An antibody Fv against a putative quinol monooxygenase

The surface covered by the binder combined a helical stretch of the target with the neighbouring beta strands, and offered a mixture of charged, polar and hydrophobic side chains. The target was a putative quinol monooxygenase from Undibacterium arcticum, possibly a single domain of it. All structures and binding effects here were model predictions, and experiments might tell a different story.

Target sequence: MNKFVLLVEFQVKPDDLTQFMDLVNANAHASVADEPGCLQFDVMQTLDDPCKVVLYEVYASENAFKEHMAMPHTQSFLAAGKPLVSGQKGLPMSRKAAPPIKHG

Starting Fv: VH: EVQLQQSGAELVRAGSSVKMSCKASGYTSTFVMMNWVKQRPGQGLEWIGYIFLDDGMTKYNEKFKGKTTLTVDKSSSTAYMQLRSLTSEDSAVYFCARNDLGESFFTFAYWGQGTTLTVSS VL: DISMTQGTSSLSARLGDRVTISCRASQDIHKGLNWYQQKPDGTVSLLIYYAKYLESGVPSRFSGSGSGTDYSLTISTLEQEDIATYFCQQGRGLLTTFGGGTKLEIK

Binder residues are marked HC (heavy chain) or LC (light chain) and numbered sequentially along each chain. Each mutant was made from, and compared with, the best design so far, called the template.

The first mutant paired HC M33F in CDR-H1 with HC L101E in CDR-H3. The starting design had no reliable docking position, so neither old residue had known partners. The mutant was a poorer predicted binder and was dropped. It also failed to dock convincingly, leaving no contacts to explain the result.

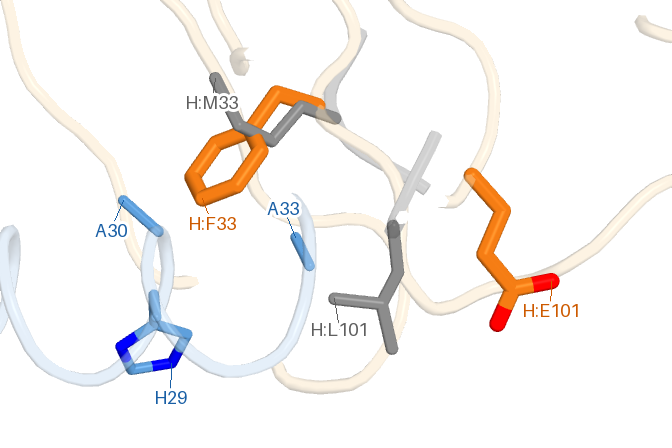
HC L101E and M33F near target His29, Ala30 and Ala33, with the old binder overlaid on the new pose, old side chains gray, new ones orange and target residues blue. These views use one predicted model apiece and draw its polar contacts as dashes; the description keeps to bonds found in a majority of the models.

The still unplaced starting design next received HC V32Y in CDR-H1 with HC G102F and F108L in CDR-H3. This mutant was predicted to bind far better and became the template. HC Phe102 lay against target Val8, Gln88, Lys89 and Gly90, while HC Tyr32 and Leu108 made no consistent contact. An aromatic ring in place of glycine plausibly anchored the loop on the strands, although the other two mutations could have helped by shaping the binder.

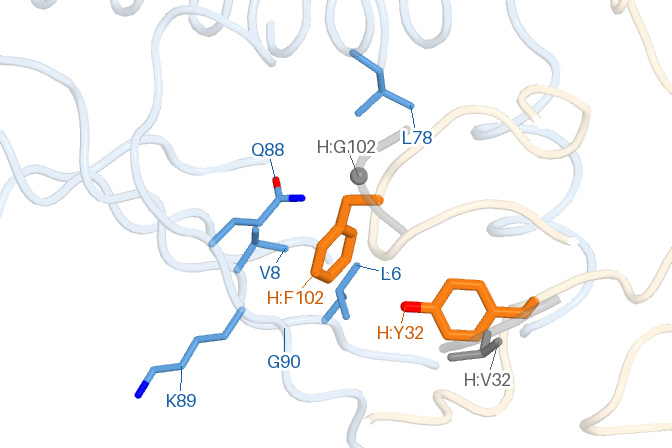
HC G102F and V32Y with target Leu6, Val8, Leu78, Gln88, Lys89 and Gly90.

HC M57D changed a CDR-H2 methionine that only grazed target Asn63 and Lys66. The mutation was predicted to be helpful and was kept. HC Asp57 formed a salt bridge with target Lys66, so the gain probably came from giving that lysine an oppositely charged partner.

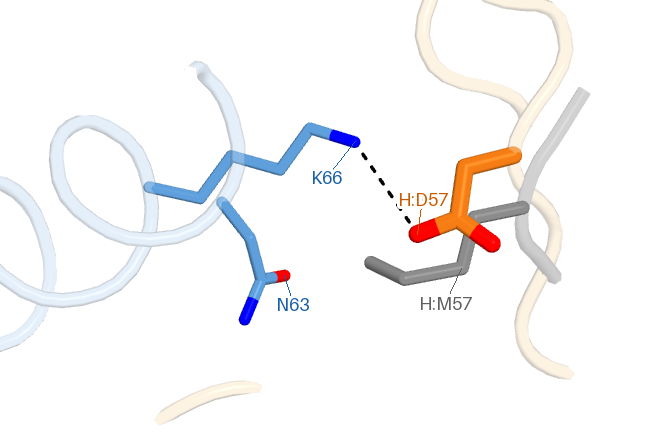
HC M57D with target Asn63 and Lys66.

In CDR-L3, LC G91T replaced a glycine in faint contact with target Gln75. Predicted binding was about the same, and the template stayed. The threonine found no lasting partner, suggesting that it was tolerated but added nothing.

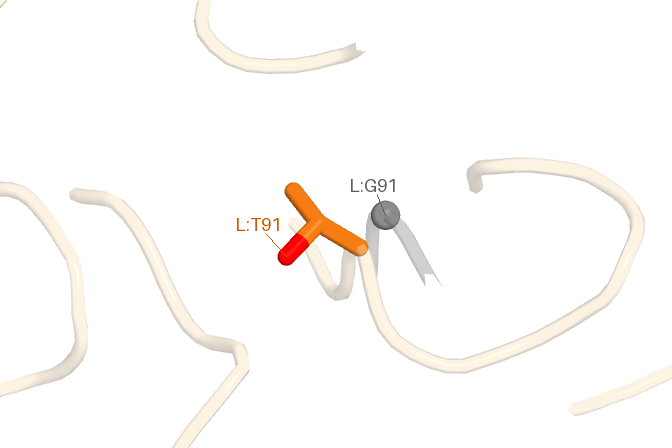
LC G91T, with no target residue near enough to draw.

HC D55T, D100E and E103D were then made together. In CDR-H2, HC Asp55 had bridged to target Lys66 while pressing against the similarly charged Glu62. In CDR-H3, HC Asp100 had lacked a regular partner, and HC Glu103 had lain along target Lys82 in a salt bridge. The mutant was level with the template by the score and was not adopted. HC Thr55 hydrogen-bonded to target Glu62, HC Glu100 brushed Gln88, and the shorter HC Asp103 kept the Lys82 bridge without the packing. Relief from repulsion may have been offset by losing a bridge to target Lys66.

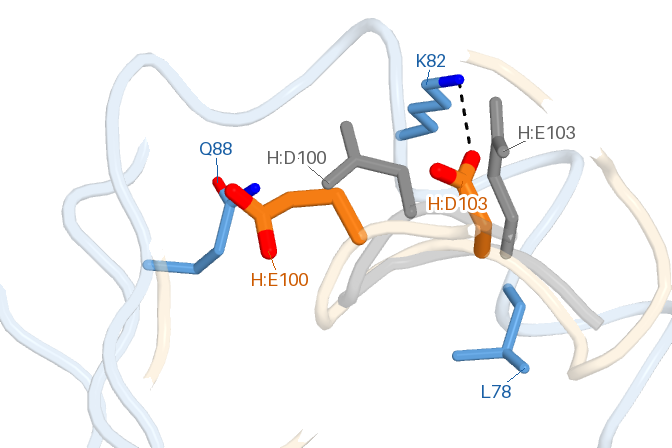
HC E103D and D100E with target Leu78, Lys82 and Gln88.

Another mutant combined HC S104N, LC Y49K and LC G91L. HC Ser104 in CDR-H3 had rested on target Gln75, which LC Gly91 touched lightly, and the framework residue LC Tyr49 had covered Ala79 and Lys82. The mutant was predicted to bind far worse and was discarded. It no longer had a reliable pose. A lysine facing target Lys82 could have been repelled, and the larger side chains could have crowded Gln75, but the three effects could not be separated.

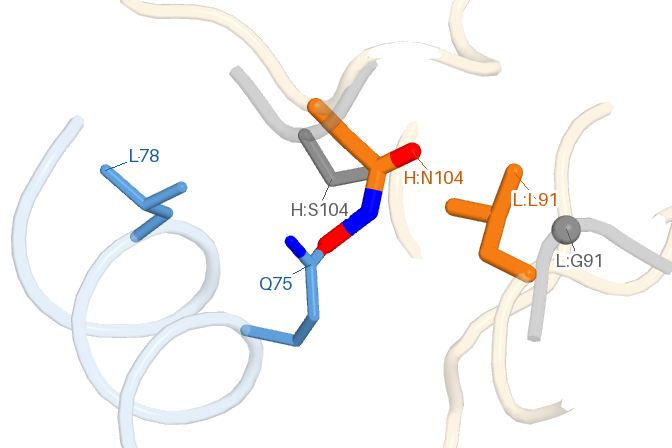
HC S104N and LC G91L with target Gln75 and Leu78.

HC D54L came with a return of HC L101E. HC Asp54 in CDR-H2 had sat against target Glu62, acid beside acid, and HC Leu101 had leaned on Gln88. The pair outperformed the template in silico and was carried forward. HC Leu54 nestled against target Phe4 and Pro92, HC Glu101 hydrogen-bonded to the Gly90 backbone, and HC Phe105 gained contact with Phe65. Trading repulsion for hydrophobic packing was a likely benefit, as was the hydrogen bond, but neither mutation was tested alone. L101E had also been in the first, poorer mutant, a reminder that a combination's result need not apply to each part.

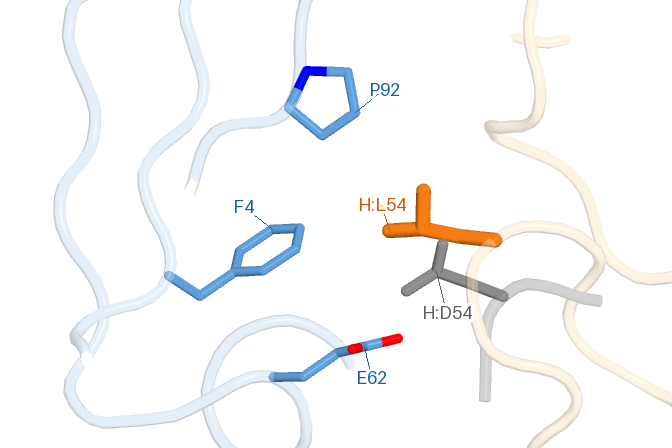
HC D54L with target Phe4, Glu62 and Pro92.

HC F52Y added a hydroxyl to a CDR-H2 ring that lay across target Glu62 and Lys66. It was predicted to be harmless but no improvement, and was left out. The tyrosine held on to target Lys66 but not Glu62, and HC Phe105 slipped off Phe65. The hydroxyl apparently found nothing useful to do.

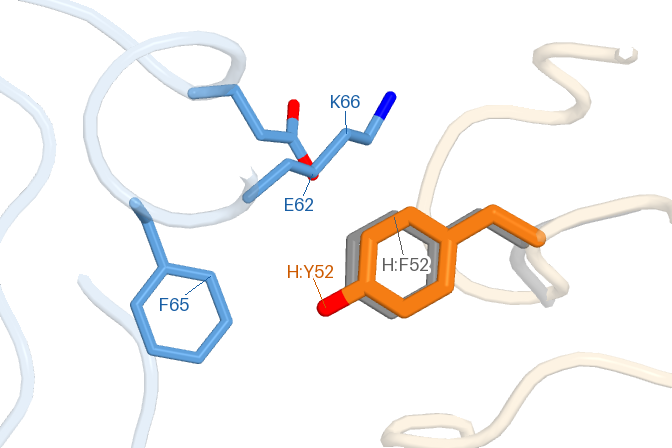
HC F52Y with target Glu62, Phe65 and Lys66.

In CDR-L1, LC G32A put a methyl group on a glycine at the fringe of target Gln75. This mutant was a better predicted binder and took over as the template. The alanine touched Gln75 just as lightly, so its own contacts did not explain the gain. It may have steadied the loop, since alanine restricts the backbone more than glycine. Elsewhere, HC Asp100 picked up a salt bridge with target Lys82.

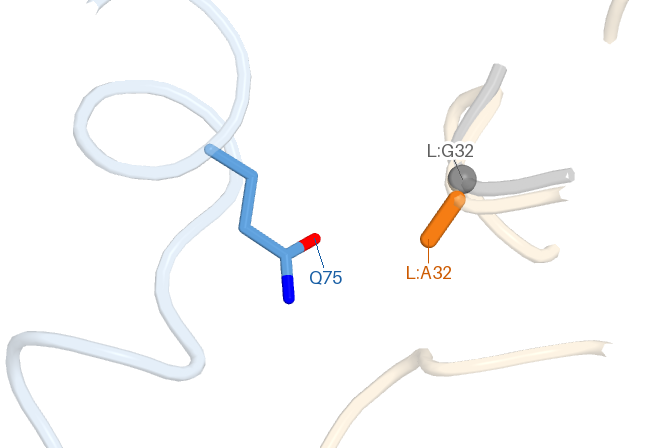
LC G32A with target Gln75.

LC G91P altered a glycine whose backbone now hydrogen-bonded to target Gln75. The mutation was predicted to be harmful, so glycine remained. The hydrogen bond survived, while target Lys82 lost its bridge to HC Asp100 and gained contact with LC Tyr49. Since threonine had been tolerated here on an earlier template, proline's rigid backbone was a likelier problem than simply having a side chain.

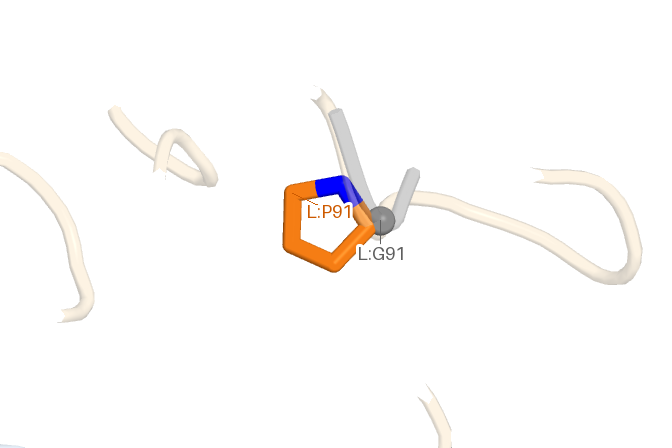
LC G91P, with no target residue near enough to draw.

HC F102Q was combined with LC Y49I and R92Y. HC Phe102 had rested on target Gln88 and LC Tyr49 on Ala79, while LC Arg92 in CDR-L3 had skimmed Ala70 and Pro72. The mutant was inferior by the score and was set aside. HC Gln102 reached target Lys82 and Gln88, and LC Tyr92 settled on Pro72, but LC Ile49 hardly met Ala79. Removing the rings at HC 102 and LC 49 may have cost more than the new contacts returned, though no single mutation could be blamed.

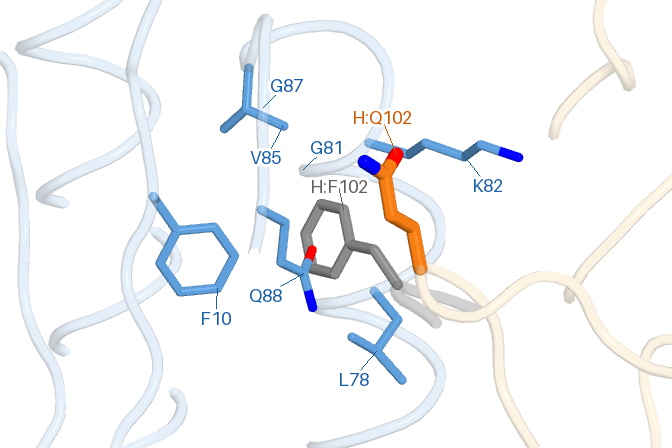
HC F102Q with target Phe10, Leu78, Gly81, Lys82, Val85, Gly87 and Gln88.

HC F52Y was tried again on the current template, where the phenylalanine still spanned target Glu62 and Lys66. Predicted binding hardly moved, and phenylalanine was retained. Tyrosine again touched only Lys66, supporting the idea that either ring served here.

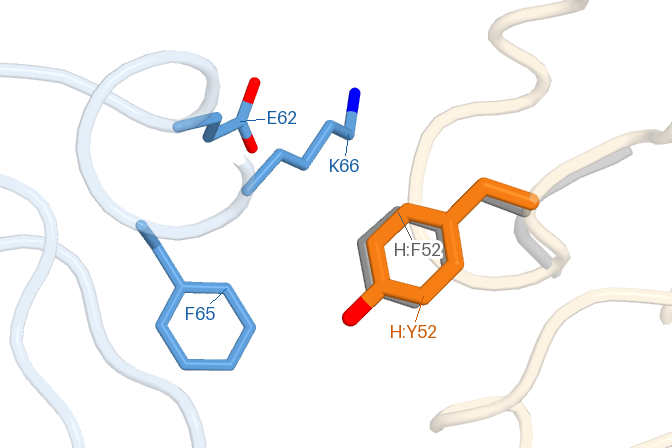
HC F52Y with target Glu62, Phe65 and Lys66.

HC F31N replaced a CDR-H1 ring set among target Leu6, Phe65 and Pro92. The mutant performed about as well in silico and was not taken up. Asparagine kept only the Phe65 contact, and the bridge from HC Asp100 to target Lys82 disappeared. HC Phe52 now also reached target Phe65, perhaps compensating. A well-packed residue was therefore not necessarily an essential one.

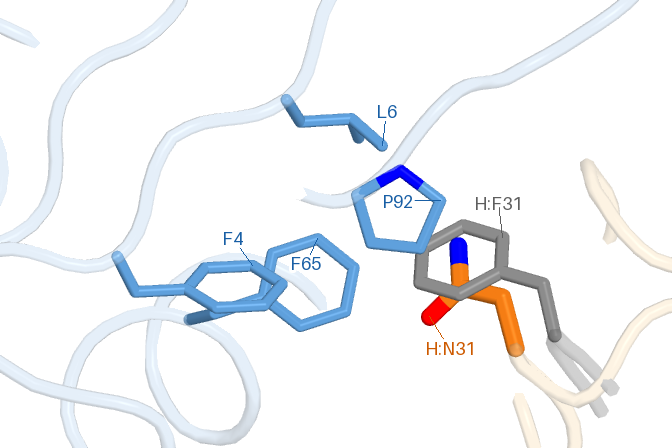
HC F31N with target Phe4, Leu6, Phe65 and Pro92.

In CDR-L2, LC Y50P removed a tyrosine lying along target Gln75, Ser76 and Ala79. This mutant underperformed in silico and was rejected. Proline only brushed Ala79, and the HC Asp100 bridge was again absent. The broad ring probably covered the helix face in a way proline could not, and proline may also have distorted the loop.

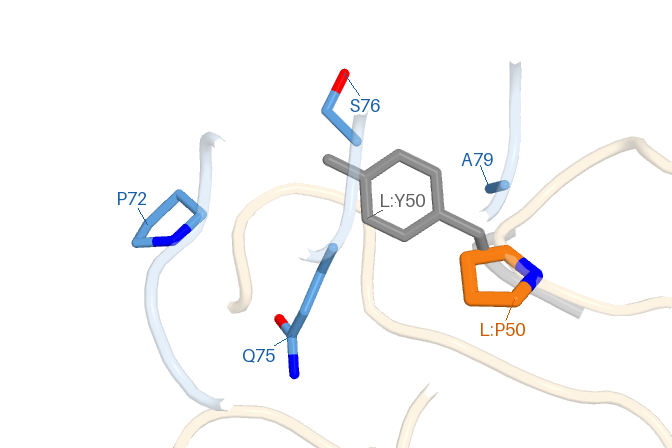
LC Y50P with target Pro72, Gln75, Ser76 and Ala79.

HC T58A trimmed a CDR-H2 residue with no persistent target contact. The mutation was predicted to be neutral, leaving the template in place. Alanine made no contact either. The bridges from HC Asp55 to target Lys66 and from HC Asp100 to Lys82 both vanished, suggesting that neither was indispensable.

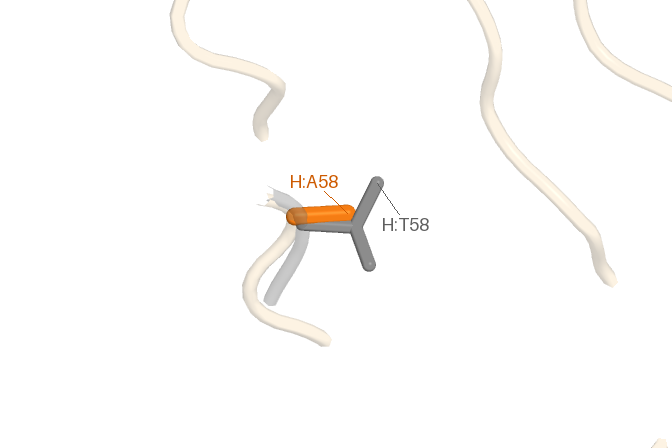
HC T58A, with no target residue near enough to draw.

LC H30S shortened a CDR-L1 residue resting on target Pro72. Predicted binding was essentially unchanged, and histidine stayed. Serine still met Pro72, so a small side chain seemed sufficient. The HC Asp100 bridge dropped out once more, making it a doubtful explanation for the earlier gain with LC G32A or the losses with the prolines.

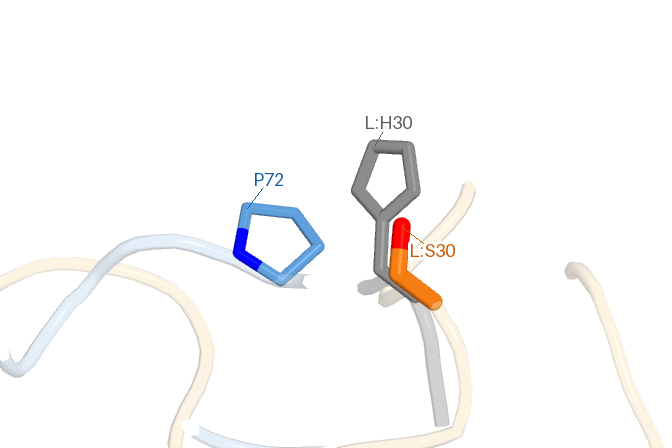
LC H30S with target Pro72.

The best design overall was the template established by LC G32A, which also carried HC V32Y, D54L, M57D, L101E, G102F and F108L. It was predicted to bind far better than the starting design, with a confidently modelled interface.

Final Fv: VH: EVQLQQSGAELVRAGSSVKMSCKASGYTSTFYMMNWVKQRPGQGLEWIGYIFLLDGDTKYNEKFKGKTTLTVDKSSSTAYMQLRSLTSEDSAVYFCARNDEFESFFTLAYWGQGTTLTVSS VL: DISMTQGTSSLSARLGDRVTISCRASQDIHKALNWYQQKPDGTVSLLIYYAKYLESGVPSRFSGSGSGTDYSLTISTLEQEDIATYFCQQGRGLLTTFGGGTKLEIK

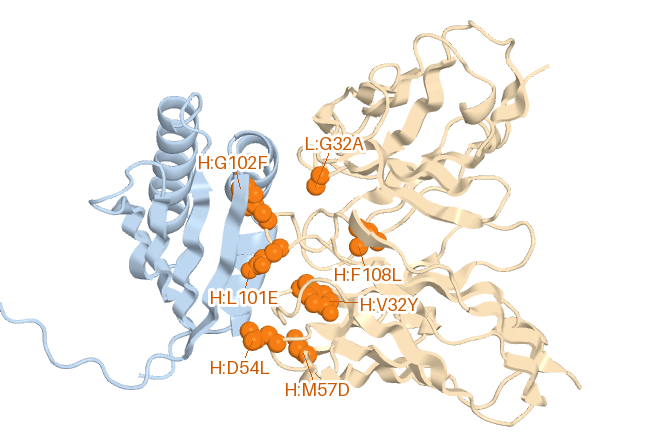
The final complex, with the target pale blue, the binder pale orange and side chains that differ from the start as orange spheres.

The predictions favored acidic side chains facing the target's lysines: HC Asp57, supported by Asp55, at Lys66, and HC Glu103, with LC Glu55 and less consistently HC Asp100, at Lys82. On the strands they favored an aromatic HC 102 against target Gln88, a hydrophobic HC 54 against Phe4 and Pro92, and a hydrogen-bonding HC 101 at the Gly90 backbone, although these all arrived in combinations. Rings covered the helical surface, with HC Phe52 and Phe105 at target Lys66 and LC Tyr49, Tyr50 and Tyr53 around Ala79. Alanine was preferred to glycine at LC 32, while HC 31, HC 58 and LC 30 accepted smaller residues. The predictions argued against proline at LC 50 or 91 and, less firmly, against an acid at HC 54 beside target Glu62, a lysine near target Lys82, or giving up the rings at HC 102 and LC 49.